Biochemist: The target is a bacterial DUF6881 domain-containing protein: MMYIQVKWIHSLSSEPVVMYSEIDQSGWEIRKVEVYADGRMGFASSSESKGGSGLSREPLPSIAEIAADPQFEPAEINQIDFERVWSKAHG

The starting nanobody, numbered sequentially along its chain, is: QVQLQESGGGSVQAGGSLTLSCAASGYTSLLSRTGWFRQAPGKENEGVAAISRSSGSTTYADSVKGRFTISRDNAKDTVYLRMNSLKPEDTAIYYCASELVLVTRRGSYYYWGQGTQVTVSS

Computed backbone of the complex, before any changes:
Amino acid sequence: MMYIQVKWIHSLSSEPVVMYSEIDQSGWEIRKVEVYADGRMGFASSSESKGGSGLSREPLPSIAEIAADPQFEPAEINQIDFERVWSKAHG
Amino acid sequence: QVQLQESGGGSVQAGGSLTLSCAASGYTSLLSRTGWFRQAPGKENEGVAAISRSSGSTTYADSVKGRFTISRDNAKDTVYLRMNSLKPEDTAIYYCASELVLVTRRGSYYYWGQGTQVTVSS
Repeated sequence: MMYIQVKWIHSLSSEPVVMYSEIDQSGWEIRKVEVYADGRMGFASSSESKGGSGLSREPLPSIAEIAADPQFEPAEINQIDFERVWSKAHG
Repeated sequence: QVQLQESGGGSVQAGGSLTLSCAASGYTSLLSRTGWFRQAPGKENEGVAAISRSSGSTTYADSVKGRFTISRDNAKDTVYLRMNSLKPEDTAIYYCASELVLVTRRGSYYYWGQGTQVTVSS
């Protein structure tokens, strides 16, 4: 399992500003948390979703591919950091 | 940034055919689904067809099923819309659009082309 945080630099009020993903060995997103500028959170897994969030329908690109576009700032995170955000999103 | 550019629009008689192309450039590995949309004068934007970048699965609006075919060539980063048996009600500006793989809200297309006019005369 790989865990990433991606900051998305934009001026859109209706879109998340940070995305967190749990990614399997084949590059598929299996859990996601989306954080909005006002602090709202959405989340998704194979069994549940909230806040309009959904799992990617494509394998995620590598961190290097994401970072090539300057509107995105990706970073690898550990499982503990992801689980904290996942728990916070559930309330 | 990703840029999308449509081509292949034009005028045709009812019953005729056209093929539209949507060429993507830039960070194309960030795209997930590419779709075609159309807007006729005085009408709201309507989804026409869409195709998954990785799986190739397709969806179509009921009004175009059996007449339109969406396809892709990932090596060229290009998506096509083959339009057969065209009718006057197909007259519209056609736009291609693509979803961002990193942000998956249903129906949220973040990159749009400028549009290409299709005119079908009776």

Structural biologist: All structures and binding changes here are computed predictions, not observations.

Biochemist: The first trial is S32->H/T104->L. In the binder, S32 in CDR1 rests against target E58, and T104 in CDR3 makes a backbone hydrogen bond to target G54. How does the variant compare?

Structural biologist: Its predicted affinity falls far short of the starting baseline. H32 adds contact with target R57 and L104 with target S56, but binder S54 and V101 lose backbone hydrogen bonds. Bulk may displace the loops, though neither mutation is isolated.

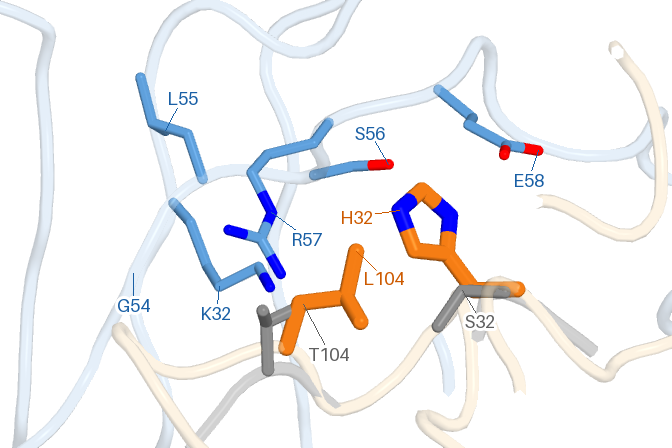
S32->H/T104->L beside target G54 and S56 to E58, with old side chains gray, new ones orange and target residues blue. Each close-up shows one of several predicted models, with close polar atoms joined by dashes; the text counts only contacts that most of the models share.

Biochemist: Binder V103 in CDR3 touches target W8, P16 and M19. Is V103->P a help or a hindrance?

Structural biologist: A predicted hindrance. Proline keeps W8 and M19 but misses P16, and binder L100 leaves target F72. Its ring may constrain the loop awkwardly.

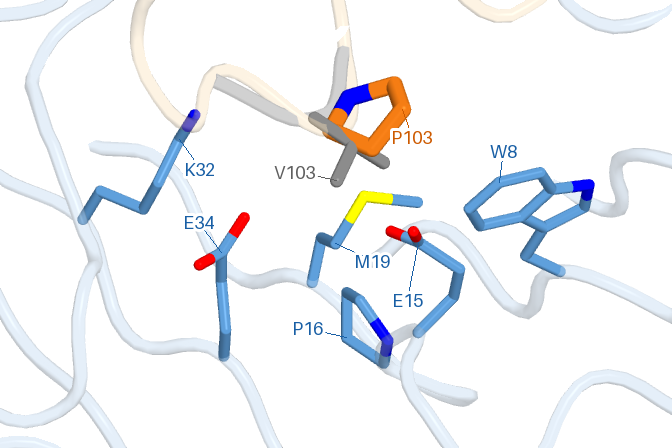
V103->P near target W8, P16 and M19.

Biochemist: Binder L100 lies against the target's aromatic W8 and F72. What is the effect of L100->H?

Structural biologist: Positive, in the prediction, so it joins the baseline. Histidine keeps only F72, while binder Q1 and T104 gain hydrogen bonds. Its flat, polar ring may suit that spot, but other packing is lost, so the contacts explain little.

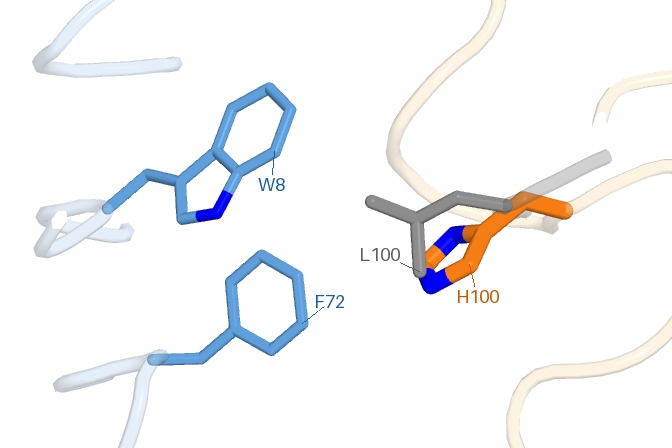
L100->H beside target W8 and F72.

Biochemist: Binder S52 in CDR2 hydrogen-bonds to target E58. Does S52->T hold on more tightly?

Structural biologist: Seemingly not; the modelled grip stays similar, and the baseline stands. Threonine only grazes target R57 and E58, but binder R53 engages E58 more, perhaps compensating.

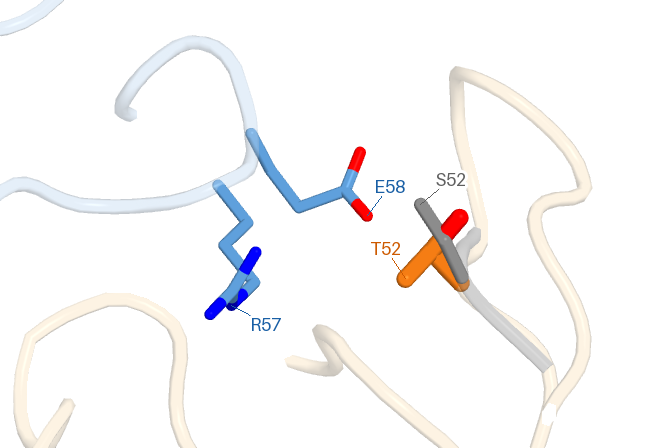
S52->T near target R57 and E58, with the old binder overlaid on the new pose.

Biochemist: How would S52->K, replacing that same hydrogen-bonding serine, change the interaction?

Structural biologist: It is expected to weaken it. Lysine also loses the bond and hardly reaches the target. Since threonine is tolerated, length or positive charge near target R57 is the likelier problem.

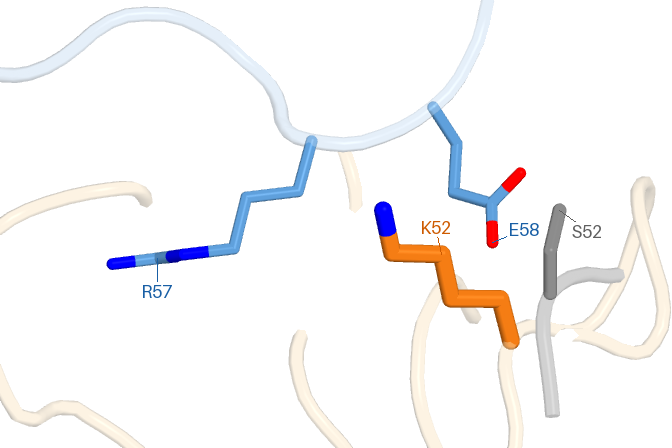
S52->K near target R57 and E58.

Biochemist: In CDR3, R105 hydrogen-bonds to target Y36 and G51, while Y110 only brushes target W8 and E15. What's the verdict on R105->Y/Y110->W?

Structural biologist: Unfavourable, with weaker predicted binding. Y105 bonds to target E34 and R57, and W110 meets target W8 and L12, but binder E99 loses its salt bridge and L30 leaves target F72. The larger rings together may shift the binder.

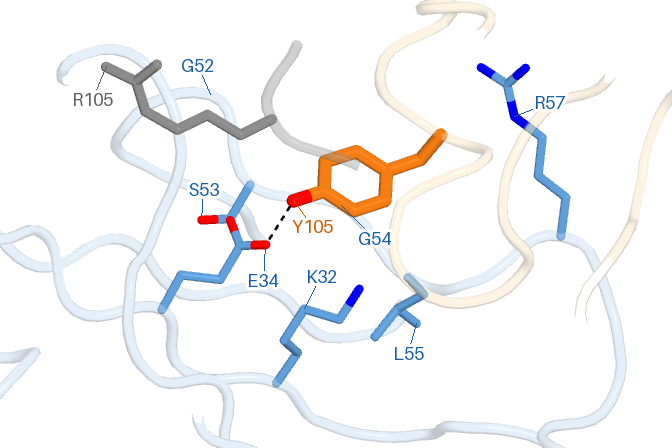
R105->Y near target E34, S53, G54 and R57, with the old binder overlaid on the new pose.

Biochemist: How does S52->T/Y110->L compare, replacing the binder's E58-bonding serine and that loosely placed tyrosine?

Structural biologist: It outperforms the baseline in predicted affinity, and both mutations stay. L110 nestles against target W8 and F72, and binder R53 forms a salt bridge with target E58. S52->T alone is neutral, so leucine's hydrophobic fit probably drives the gain.

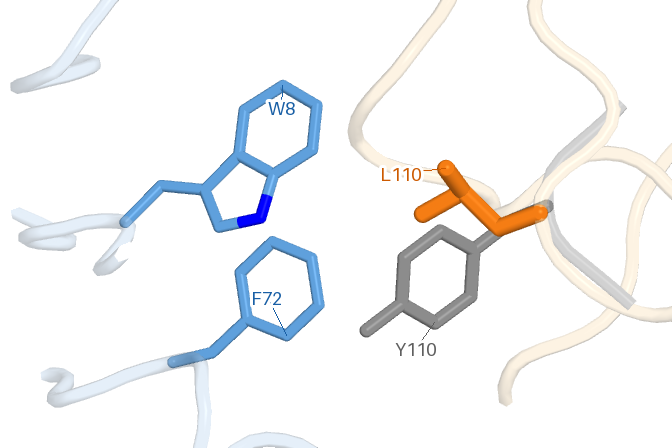
Y110->L beside target W8 and F72, with the old binder overlaid on the new pose.

Biochemist: Binder E99 in CDR3 forms a salt bridge with target R57. Does E99->Q help or hinder?

Structural biologist: It helps, by prediction, and is carried forward. Glutamine makes no lasting target contact, but binder T52 now meets R57 and binder R105 pairs with target E34. Removing a negative charge may suit this glutamate-rich surface.

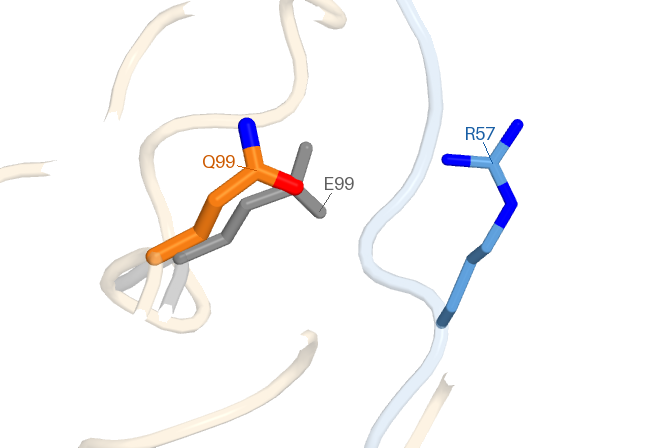
E99->Q near target R57.

Biochemist: Binder R105 now pairs with target E15 and E34 and hydrogen-bonds to Y36, G51 and G52. What is the effect of R105->M?

Structural biologist: Neutral, as computed, so arginine stays. Methionine trades that network for packing against target S53 and G54. Those polar bonds may barely repay the cost of shedding water.

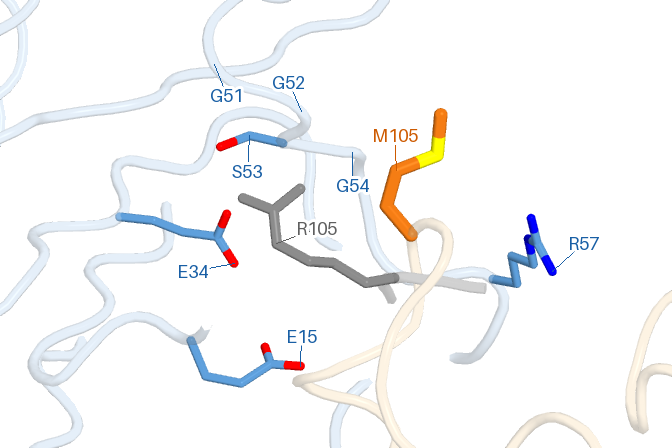
R105->M near target E15, E34, S53 and G54.

Biochemist: Binder S54 in CDR2 bonds to target E58 through both backbone and side chain. Does S54->V grip more tightly?

Structural biologist: Seemingly not; the modelled grip loosens. Valine keeps the backbone bond and touches E58, but has no hydroxyl to offer the carboxylate, which likely explains the loss.

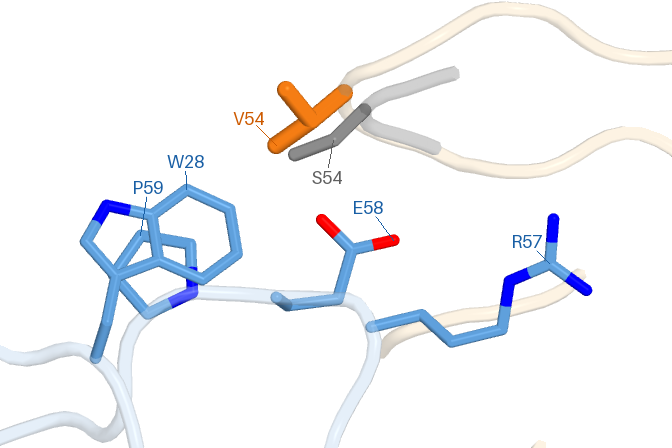
S54->V beside target R57 and E58.

Biochemist: Binder S29 in CDR1 hydrogen-bonds to target E65, and L110 sits on target W8 and F72. How would S29->G/L110->F change things?

Structural biologist: It would weaken predicted binding. Glycine forfeits the bond, while phenylalanine keeps both aromatics and adds target Q71. The missing hydroxyl or the larger ring could be responsible.

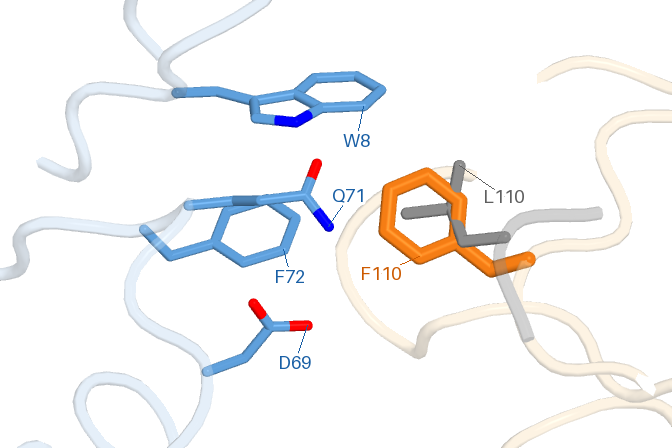
L110->F among target W8, Q71 and F72.

Biochemist: What's the verdict on R105->D, reversing the binder charge that faces target E15 and E34?

Structural biologist: Neutral: computed binding is about unchanged, as is the baseline. Aspartate pairs with target R57 instead. Having both charges nearby may make this position forgiving.

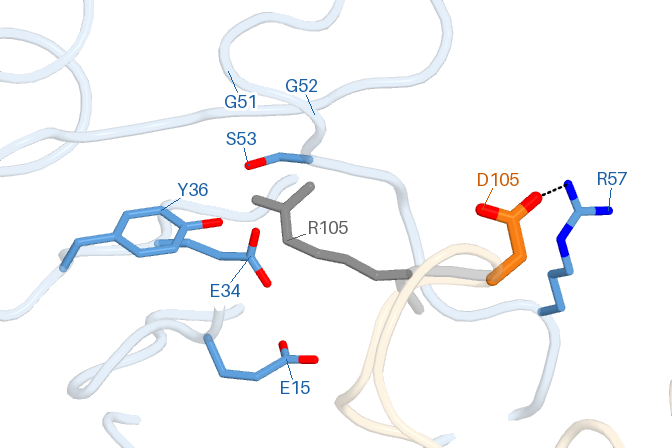
R105->D near target E15, E34 and R57.

Biochemist: Binder R53 in CDR2 holds target E58 by a salt bridge, packing and a backbone bond. How does R53->H compare?

Structural biologist: It falls short in predicted affinity. Only the backbone bond survives, probably because histidine is shorter and mostly uncharged.

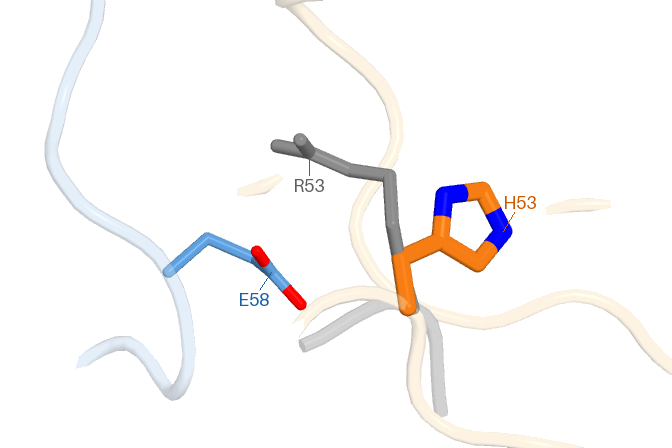
R53->H beside target E58.

Biochemist: Binder L31 in CDR1 skims target E58, while L102 in CDR3 packs against target V6, M19, L60 and I66 and makes a backbone bond to K32. Is L31->I/L102->P a help or a hindrance?

Structural biologist: A large predicted hindrance. The complex is too uncertain to assign contacts. I suspect proline removes a hydrophobic anchor and distorts the loop, but the mutations are not separated.

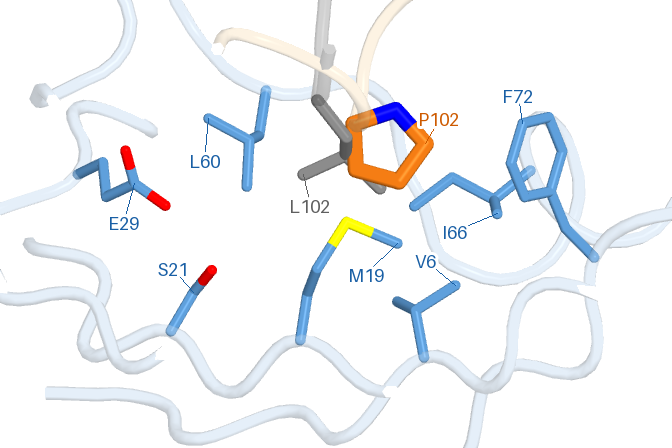
L102->P near target V6, M19, L60 and I66.

Biochemist: What is the effect of S54->K, at the binder serine doubly bonded to target E58?

Structural biologist: Strongly negative, by prediction. Like valine, lysine loses the side-chain bond, and binder R53 also loses its salt bridge. A long cation may compete with R53 or repel target R57.

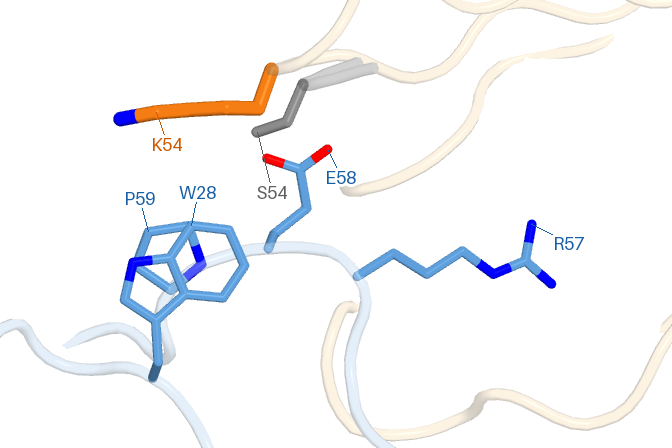
S54->K beside target R57 and E58.

Biochemist: Binder H100 touches target F72, and L102 fills the target's V6, M19, L60 and I66 pocket. Does H100->Y/L102->Y hold more tightly?

Structural biologist: Seemingly not; the modelled grip loosens greatly. Y100 gains hydrogen bonds to target D69 and Q71, but Y102 keeps only M19 from that pocket and adds F72. It may be too large, though either mutation could contribute.

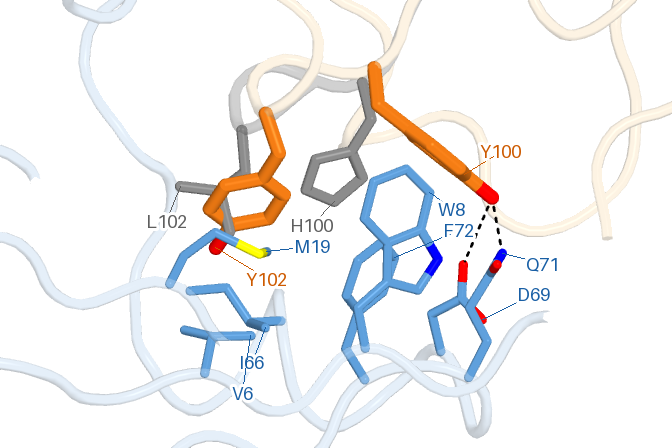
H100->Y/L102->Y among target V6, M19, I66, D69, Q71 and F72.

Biochemist: Which design comes out best overall?

Structural biologist: The one carrying S52->T/E99->Q/H100 in place of L100, and Y110->L. It is predicted to bind far better than the start, with a confidently modelled interface: QVQLQESGGGSVQAGGSLTLSCAASGYTSLLSRTGWFRQAPGKENEGVAAITRSSGSTTYADSVKGRFTISRDNAKDTVYLRMNSLKPEDTAIYYCASQHVLVTRRGSYLYWGQGTQVTVSS

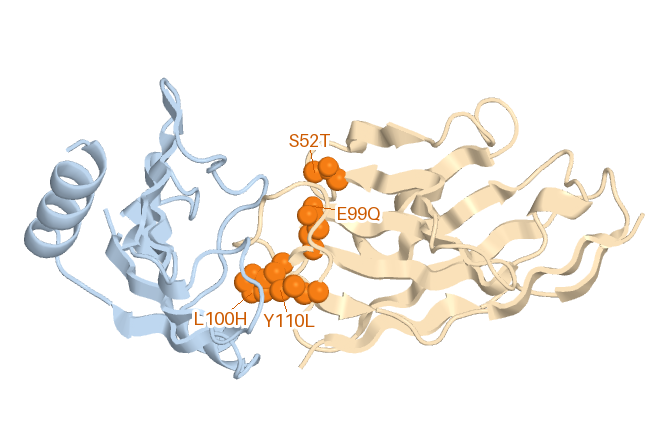
The final complex, with the target pale blue, the binder pale orange and changed side chains as orange spheres.

Biochemist: What does this target want from a binder?

Structural biologist: The predictions favor compact hydrophobic side chains in CDR3: leucine at 102 in the target's V6, M19, L60 and I66 pocket, and valine at 103 and leucine at 110 against target W8 and F72, with histidine at 100 beside F72. In CDR2, they favor arginine at 53 and serine at 54 holding target E58, and a small residue at 52. Neutral glutamine is preferred to glutamate at 99, while 105 tolerates either charge or methionine.

They disfavor lysine at 52 or 54 and proline at 103. Proline or tyrosine at 102, larger aromatics at 110, glycine at 29 and bulk at 32 or 104 also look risky, though those changes appear only in pairs.